Designing a minibinder against a Microbacterium DUF3263 domain-containing protein

The starting design is a 63-residue, three-helix minibinder that lies against a largely helical site on a DUF3263 domain-containing protein from Microbacterium. All structures and binding effects described here are computed predictions, not measurements.

The target sequence, possibly one domain of the protein: MITPDDDFGLPDDRARQLLAFAAAHPNLARAEEGIRRELGLTPARYHQLLRRLIDTQQALDIDPMLTHRLRRTRDEAQAELARRLGTAH

The starting binder: SDAIEEFDSAESLSIKELYAILRRLSRELAAARRREDSEYTRELEERMYDLAFMVAIRSADDD

Here is the predicted structure of the unmutated complex.
């Protein structure tokens, strides 16, 4: 049983929080203390939630430009992974 | 499970260590596909994509 975008949902204020943090910190890798302090999440958990959130209509409604940018980053990451594992010999 | 626990601590790992984990997951994924274990296969794919996303964000930072 697969529900499309409805499977992943956050309260609207929480979704806005996650996207707003990403928008305010273009260098997310260096924002680890802010993730813990402002969002109450580990950085790994934040990135996991963010990856899932950007596939939803909710994220498009909140910040479409950021959402498309993050989707592009994800797509590039998956392509690079396939390249590195496929050529690892 | 062990994959979830590794993900929660992944922020302390180097890019090389993250790719080492990804290579290990890739071998496990091949084995799961051979067994036709479709639920475990999907779980492994999700974890690999989570790690790849994190690597991409950290790598973009190293310009």
């Amino acid at each position: 049983m697969i529900t499309p975008d409805d499977d992943f949902g956050l309260p609207d204020d929480r979704a806005r929080q996650l996207l707003a943090f990403a928008a305010a910190h273009p260098n997310l890798a260096r924002a680890e203390e802010g993730i813990r302090r402002e969002l109450g999440l580990t950085p790994a958990r934040y990135h996991q939630l963010l990856r899932r959130l950007i596939d939803t209509q909710q994220a498009l409604d909140i910040d479409p430009m950021l959402t498309h940018r993050l989707r592009r980053t994800r797509d590039e990451a998956q392509a690079e992974l396939a390249r590195r594992l496929g050529t690892a010999h | 499970s062990d994959a979830i626990e590794e993900f929660d601590s992944a922020e302390s790992l180097s890019i090389k260590e993250l790719y080492a984990i990804l290579r290990r997951l890739s071998r496990e994924l091949a084995a799961a596909r051979r067994r036709e274990d479709s639920e475990y296969t999907r779980e492994l794919e999700e974890r690999m994509y989570d790690l790849a996303f994190m690597v991409a964000i950290r790598s973009a930072d190293d310009d």

Binder helix 3 supplies most of the interface. Its E46 and D50 form salt bridges with target R51, while Y49, A52, F53, M54, A56 and I57 rest against the target's helices. From helix 2, Y19, L22 and R23 meet target R84, L81 and L85 respectively, and in helix 1, E11 pairs with target R36. Residues belong to the binder unless labelled as the target's, and each candidate is made from the best design so far, the parent sequence.

The first candidate combines Y49E and F53E in helix 3. Relative to the parent sequence, the pair makes a far poorer predicted binder. Both rings lie against target R51, with Y49 also reaching target Q78 and F53 target R74, whereas the candidate cannot be placed reliably. Negative charge apparently cannot substitute for aromatic surface here, even beside arginines.

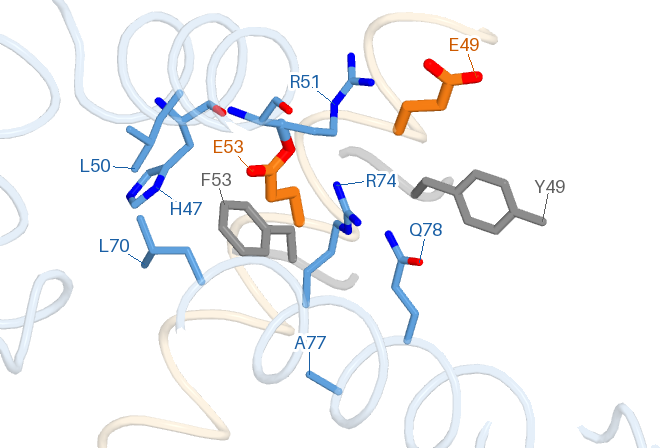
F53E and Y49E near target R51, R74 and Q78, with old side chains gray, new ones orange and target residues blue. Each close-up shows one of several predicted models, with close polar atoms joined by dashes; only those that persist from model to model count as bonds in the text.

What L22N with E46D produces is weaker predicted binding. In the parent, L22 touches target L81 and E46 bridges target R51 and R52; the new contacts are uncertain. Breaking a leucine-to-leucine contact is a plausible cost, though the replacements come together.

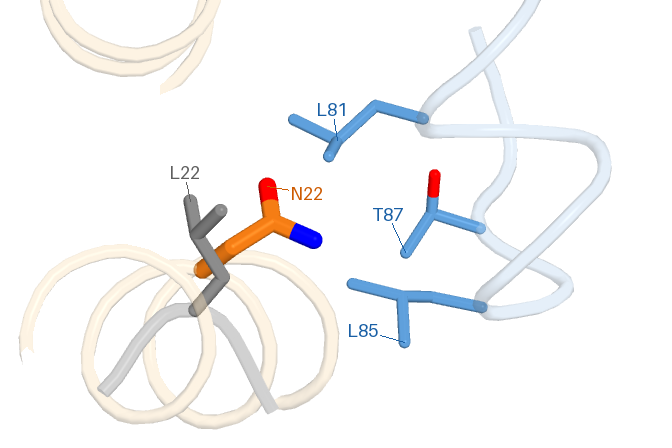
L22N near target L81 and L85.

Carrying E46D alone, the binder is predicted to be about as strong as the parent sequence, which stays. The shorter acid keeps the salt bridge to target R52 and meets target R51 through a backbone hydrogen bond. This points to L22N as the liability in the previous pair.

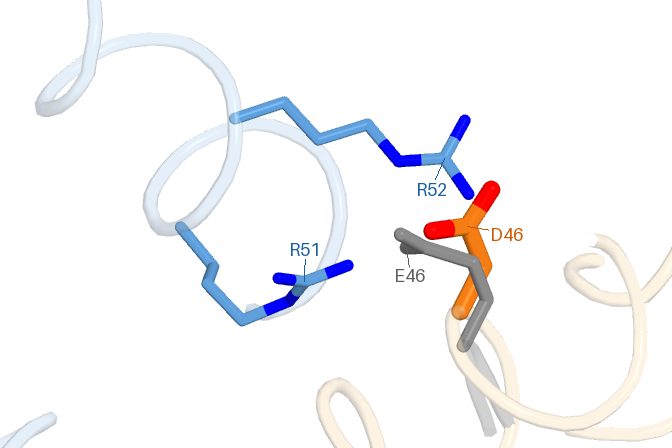
E46D beside target R51 and R52.

Together, L22T and F53Q make a much poorer modelled binder than the parent sequence. Polar groups replace the leucine against target L81 and the ring against target R51 and R74, and no dependable arrangement emerges. Either loss of hydrophobic surface could be responsible.

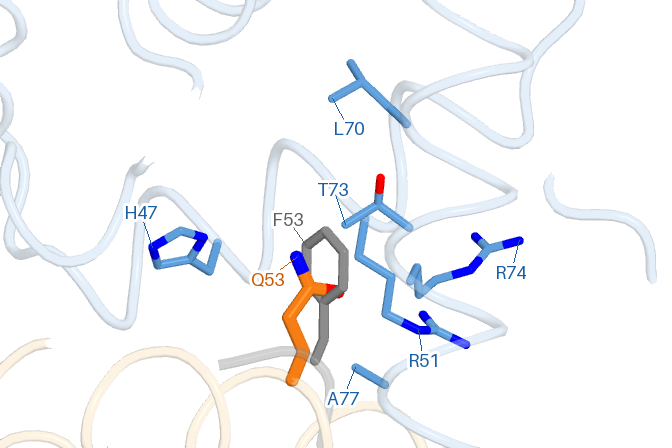
F53Q among target H47, R51 and R74.

R47T, in helix 3, produces tighter predicted binding and is carried forward. The arginine only grazes target Q48 and the threonine has no lasting partner, but F53 gains contact with target T73. Removing a positive charge near target R52 may help, although the contacts at position 47 do not explain the gain.

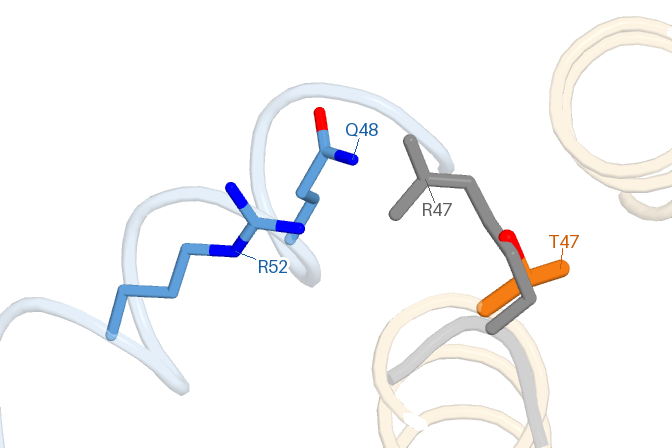
R47T near target Q48 and R52.

With R58W, late in helix 3, the binder is expected to be far weaker than its new parent. The arginine rests on target A29, while the candidate has no trustworthy placement. A rigid indole may not fit where a flexible chain does.

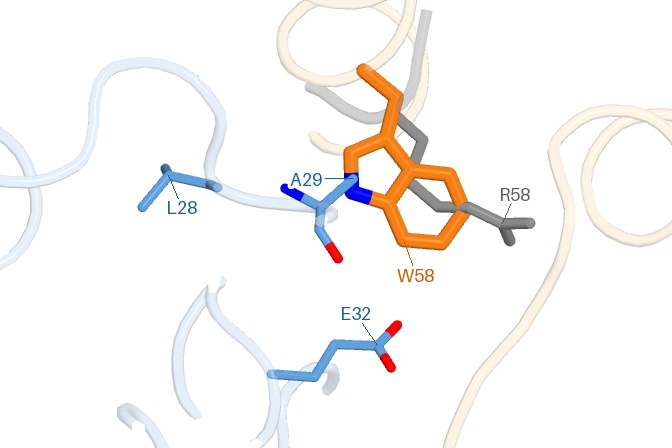
R58W beside target L28, A29 and E32.

Relative to the parent sequence, F53W with A56I makes a far poorer computed binder. F53 is surrounded by target H47, L50, R51, I54, T73 and R74, and A56 faces target A77. The new contacts are unresolved, but both replacements add bulk, which suggests crowding.

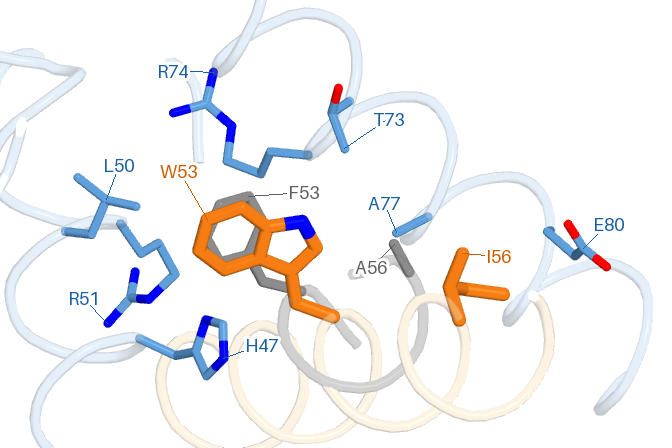
F53W and A56I among target H47, R51, T73, R74 and A77.

What D50Q produces is much weaker predicted binding. The aspartate hydrogen-bonds to target Q48 and forms salt bridges with target R51 and R52; with glutamine, the complex is poorly defined. Lost charge and added length are both possible causes.

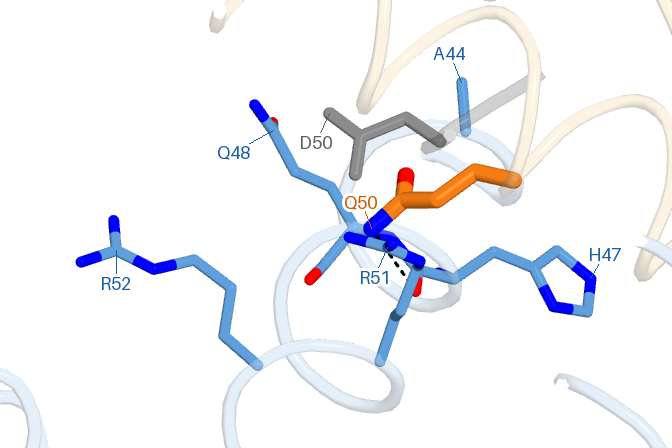
D50Q near target Q48, R51 and R52.

Carrying Y19L, the binder is modelled as far weaker than the parent sequence. The tyrosine spans target L81 and R84, and the leucine version finds no convincing fit. Hydrophobicity alone seems insufficient, perhaps because a flat ring lies better along an arginine.

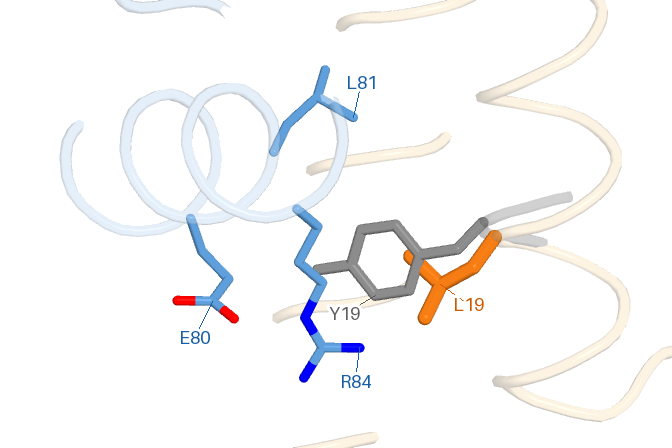
Y19L beside target E80, L81 and R84.

Y49D makes a roughly equivalent predicted binder and is not retained. Aspartate keeps the contact with target R51 but gives up target Q78, while A52 loses target A77 and L81, and F53 loses target T73. Attraction to the arginine may offset the reduced packing. The result also casts suspicion on F53E in the first candidate.

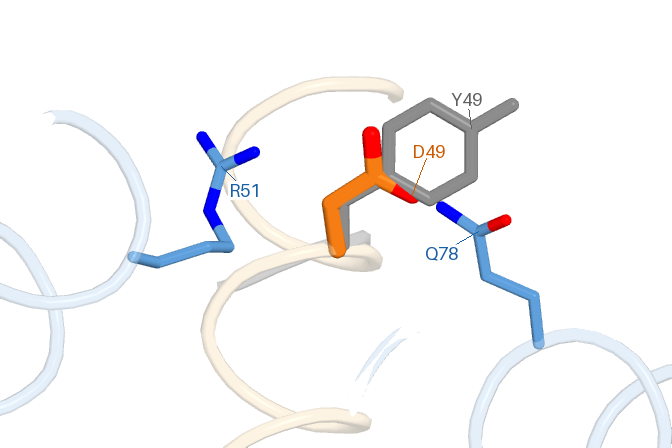
Y49D beside target R51 and Q78.

D63Q, at the binder's C-terminus, leaves computed binding essentially unaltered, and the parent stays. Neither side chain holds a contact with the target, so the chemistry of this loop position probably matters little.

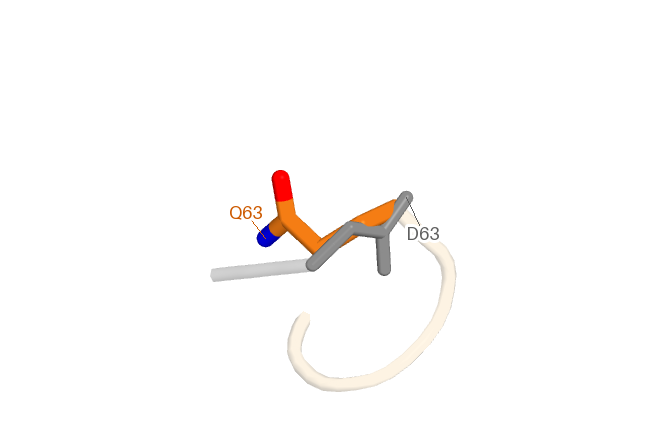
D63Q, with the old binder laid onto the new pose and no target residue near enough to draw.

With D50T, the binder is predicted to be stronger than the parent sequence, and the replacement is kept. Threonine gives up the salt bridges and hydrogen bond to sit against target H47 and Q48. Elsewhere, I4 meets target A44, D8 gains a backbone hydrogen bond with target R36, and E11 touches target E32, while F7 loses its packing against target A44 and Q48, and F53 leaves target I54. Set beside D50Q, this suggests that a short side chain matters more here than charge.

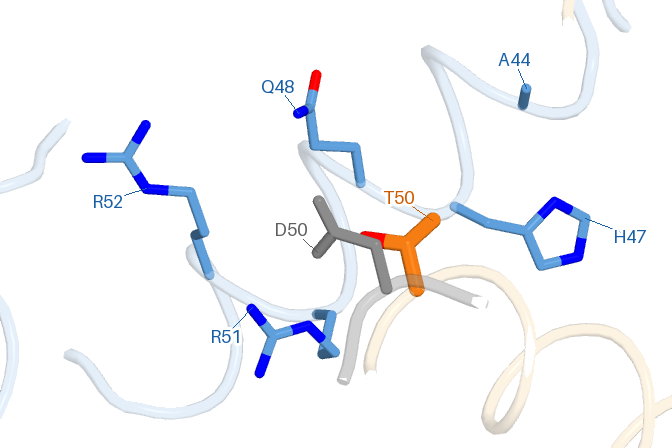
D50T among target H47, Q48, R51 and R52.

Relative to this parent, E11R with F53M makes a far poorer predicted binder. E11 sits close to the like-charged target E32 but also pairs with target R36, which an arginine would tend to repel. Methionine meanwhile removes the ring lodged among target H47, L50, R51, T73 and R74. The new geometry is uncertain, and the two effects cannot be separated.

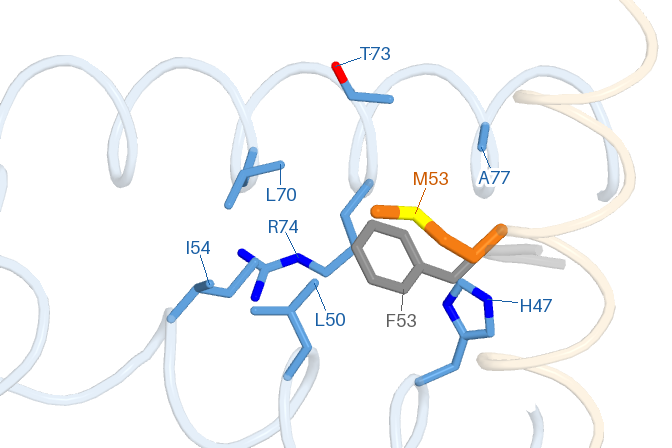
F53M among target H47, L50, T73 and R74.

What R23Y with T50Y produces is much weaker modelled binding. Y23 keeps the contact with target L85 and adds packing and a backbone hydrogen bond at target R84. Y50 keeps target H47, exchanges target Q48 for A44, and hydrogen-bonds to target E32. However, I4 loses target A44, A52 loses target A77, and E46 loses its salt bridge to target R51. The larger side chains may win local contacts at the expense of the overall fit.

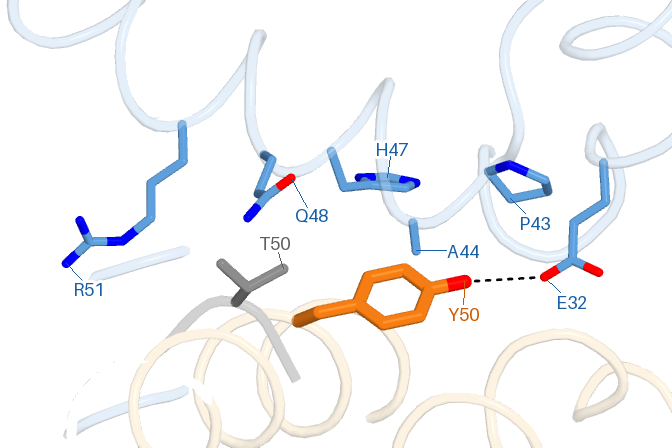
T50Y near target E32, A44, H47 and Q48.

Carrying D2P and E46D, the binder is predicted to be far stronger and becomes the parent sequence. In the N-terminal loop, D2 only brushes target Q48, and proline has no steady partner. E46 touches target Q48 and bridges target R51, whereas D46 hydrogen-bonds to that glutamine and bridges both target R51 and R52. The close approach of charges between E11 and target E32 also disappears. Since E46D alone was neutral earlier, the gain may reflect the proline, the changed background or the combination.

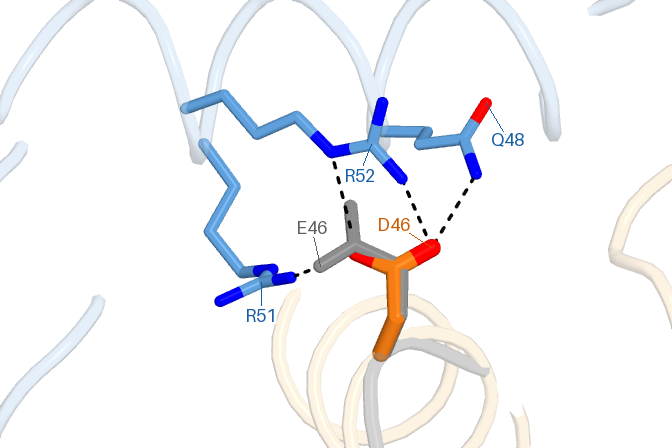
E46D beside target Q48, R51 and R52.

Y19E with M54Q makes a far poorer computed binder than the parent sequence. Y19 covers target L81 and R84, and M54 lies against target P43, A44 and H47. Both positions become more polar, plausibly weakening that packing, but the candidate's contacts cannot be assigned.

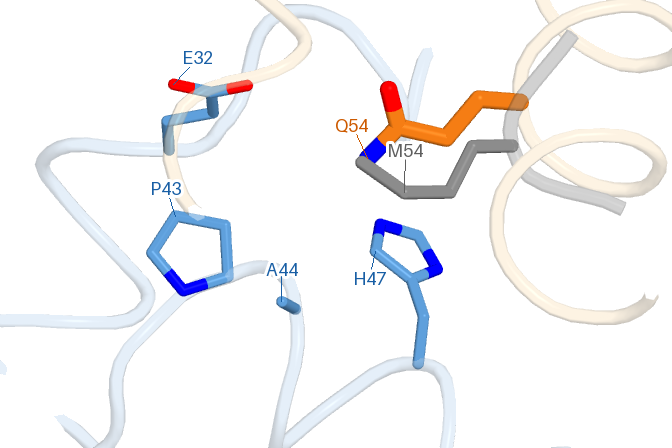
M54Q near target P43, A44 and H47.

A56L produces much weaker predicted binding. Alanine sits directly against target A77, and with leucine no reliable complex appears. The helices probably approach too closely for a larger side chain, a reading that also fits the earlier pair containing A56I.

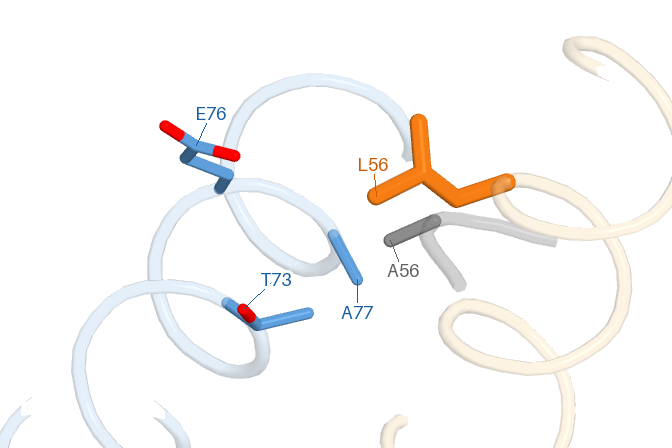
A56L facing target T73, E76 and A77.

With Y19E and M54H, the binder is expected to be far weaker than the parent sequence. The tyrosine at target L81 and R84 and the methionine at target P43, A44 and H47 are again removed, leaving the placement unclear. Because both pairs share Y19E, neither shows what position 54 tolerates alone.

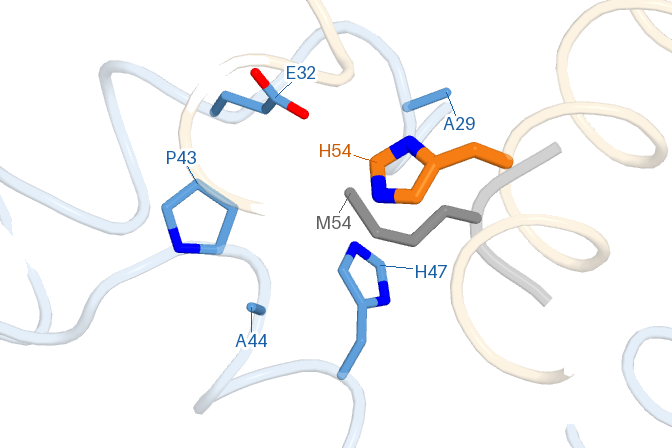
M54H near target E32, P43, A44 and H47.

Relative to the parent sequence, F7M in the N-terminal loop makes a poorer predicted binder. Methionine settles against target A44, which phenylalanine only skims, but I4 loses target A44 and Q48, D8 loses its hydrogen bond with target R36, and E11 again nears the charge of target E32. One closer contact seems to unsettle its neighbours.

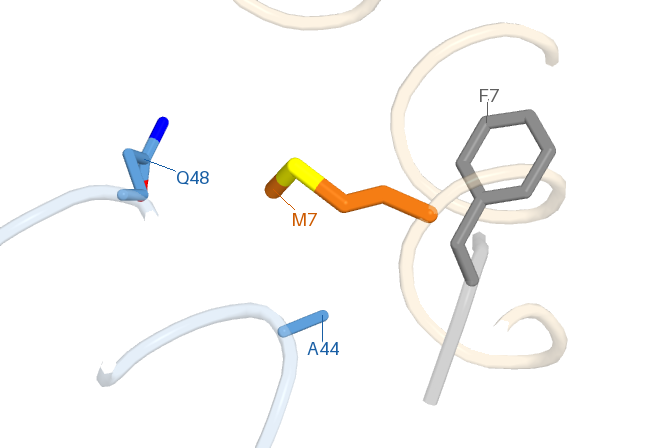
F7M beside target A44 and Q48.

The best design overall carries D2P, E46D, R47T and D50T, and is predicted to bind far better than the starting design, with a confidently modelled interface.

Its sequence: SPAIEEFDSAESLSIKELYAILRRLSRELAAARRREDSEYTRELEDTMYTLAFMVAIRSADDD

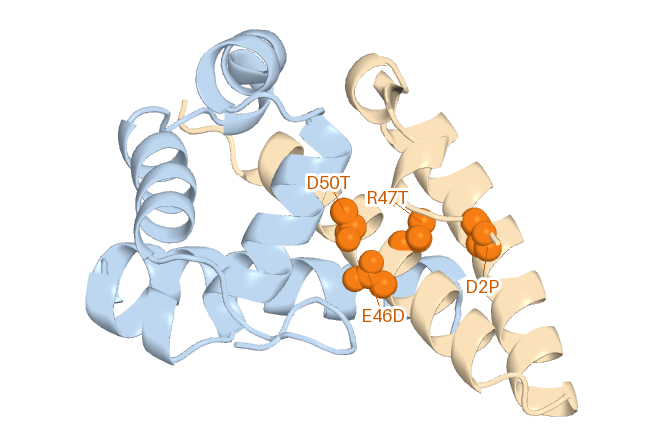
The whole final complex, with the target pale blue, the binder pale orange and side chains that differ from the start as orange spheres.

For this target, the predictions favor a closely fitted helix 3, with phenylalanine at 53 among target H47, L50, R51, T73 and R74, and alanine at 56 against target A77. Position 50 does best with a short side chain, threonine ahead of aspartate, and an acid at 46 complements target R51 and R52. Threonine is preferred to arginine at 47, while 49 accepts tyrosine or aspartate. Around this core, the predictions favor keeping Y19 and L22 against target L81, R58 against target A29, and F7 in the loop. The case for P2, E11, F53 and M54 is less direct, since each changes only alongside another residue.

The changes to avoid are added bulk at 50 and 56, tryptophan at 58, loss of the rings at 19 and 53, and polar replacements at 22. A new local contact is worth having only if the rest of the interface still fits.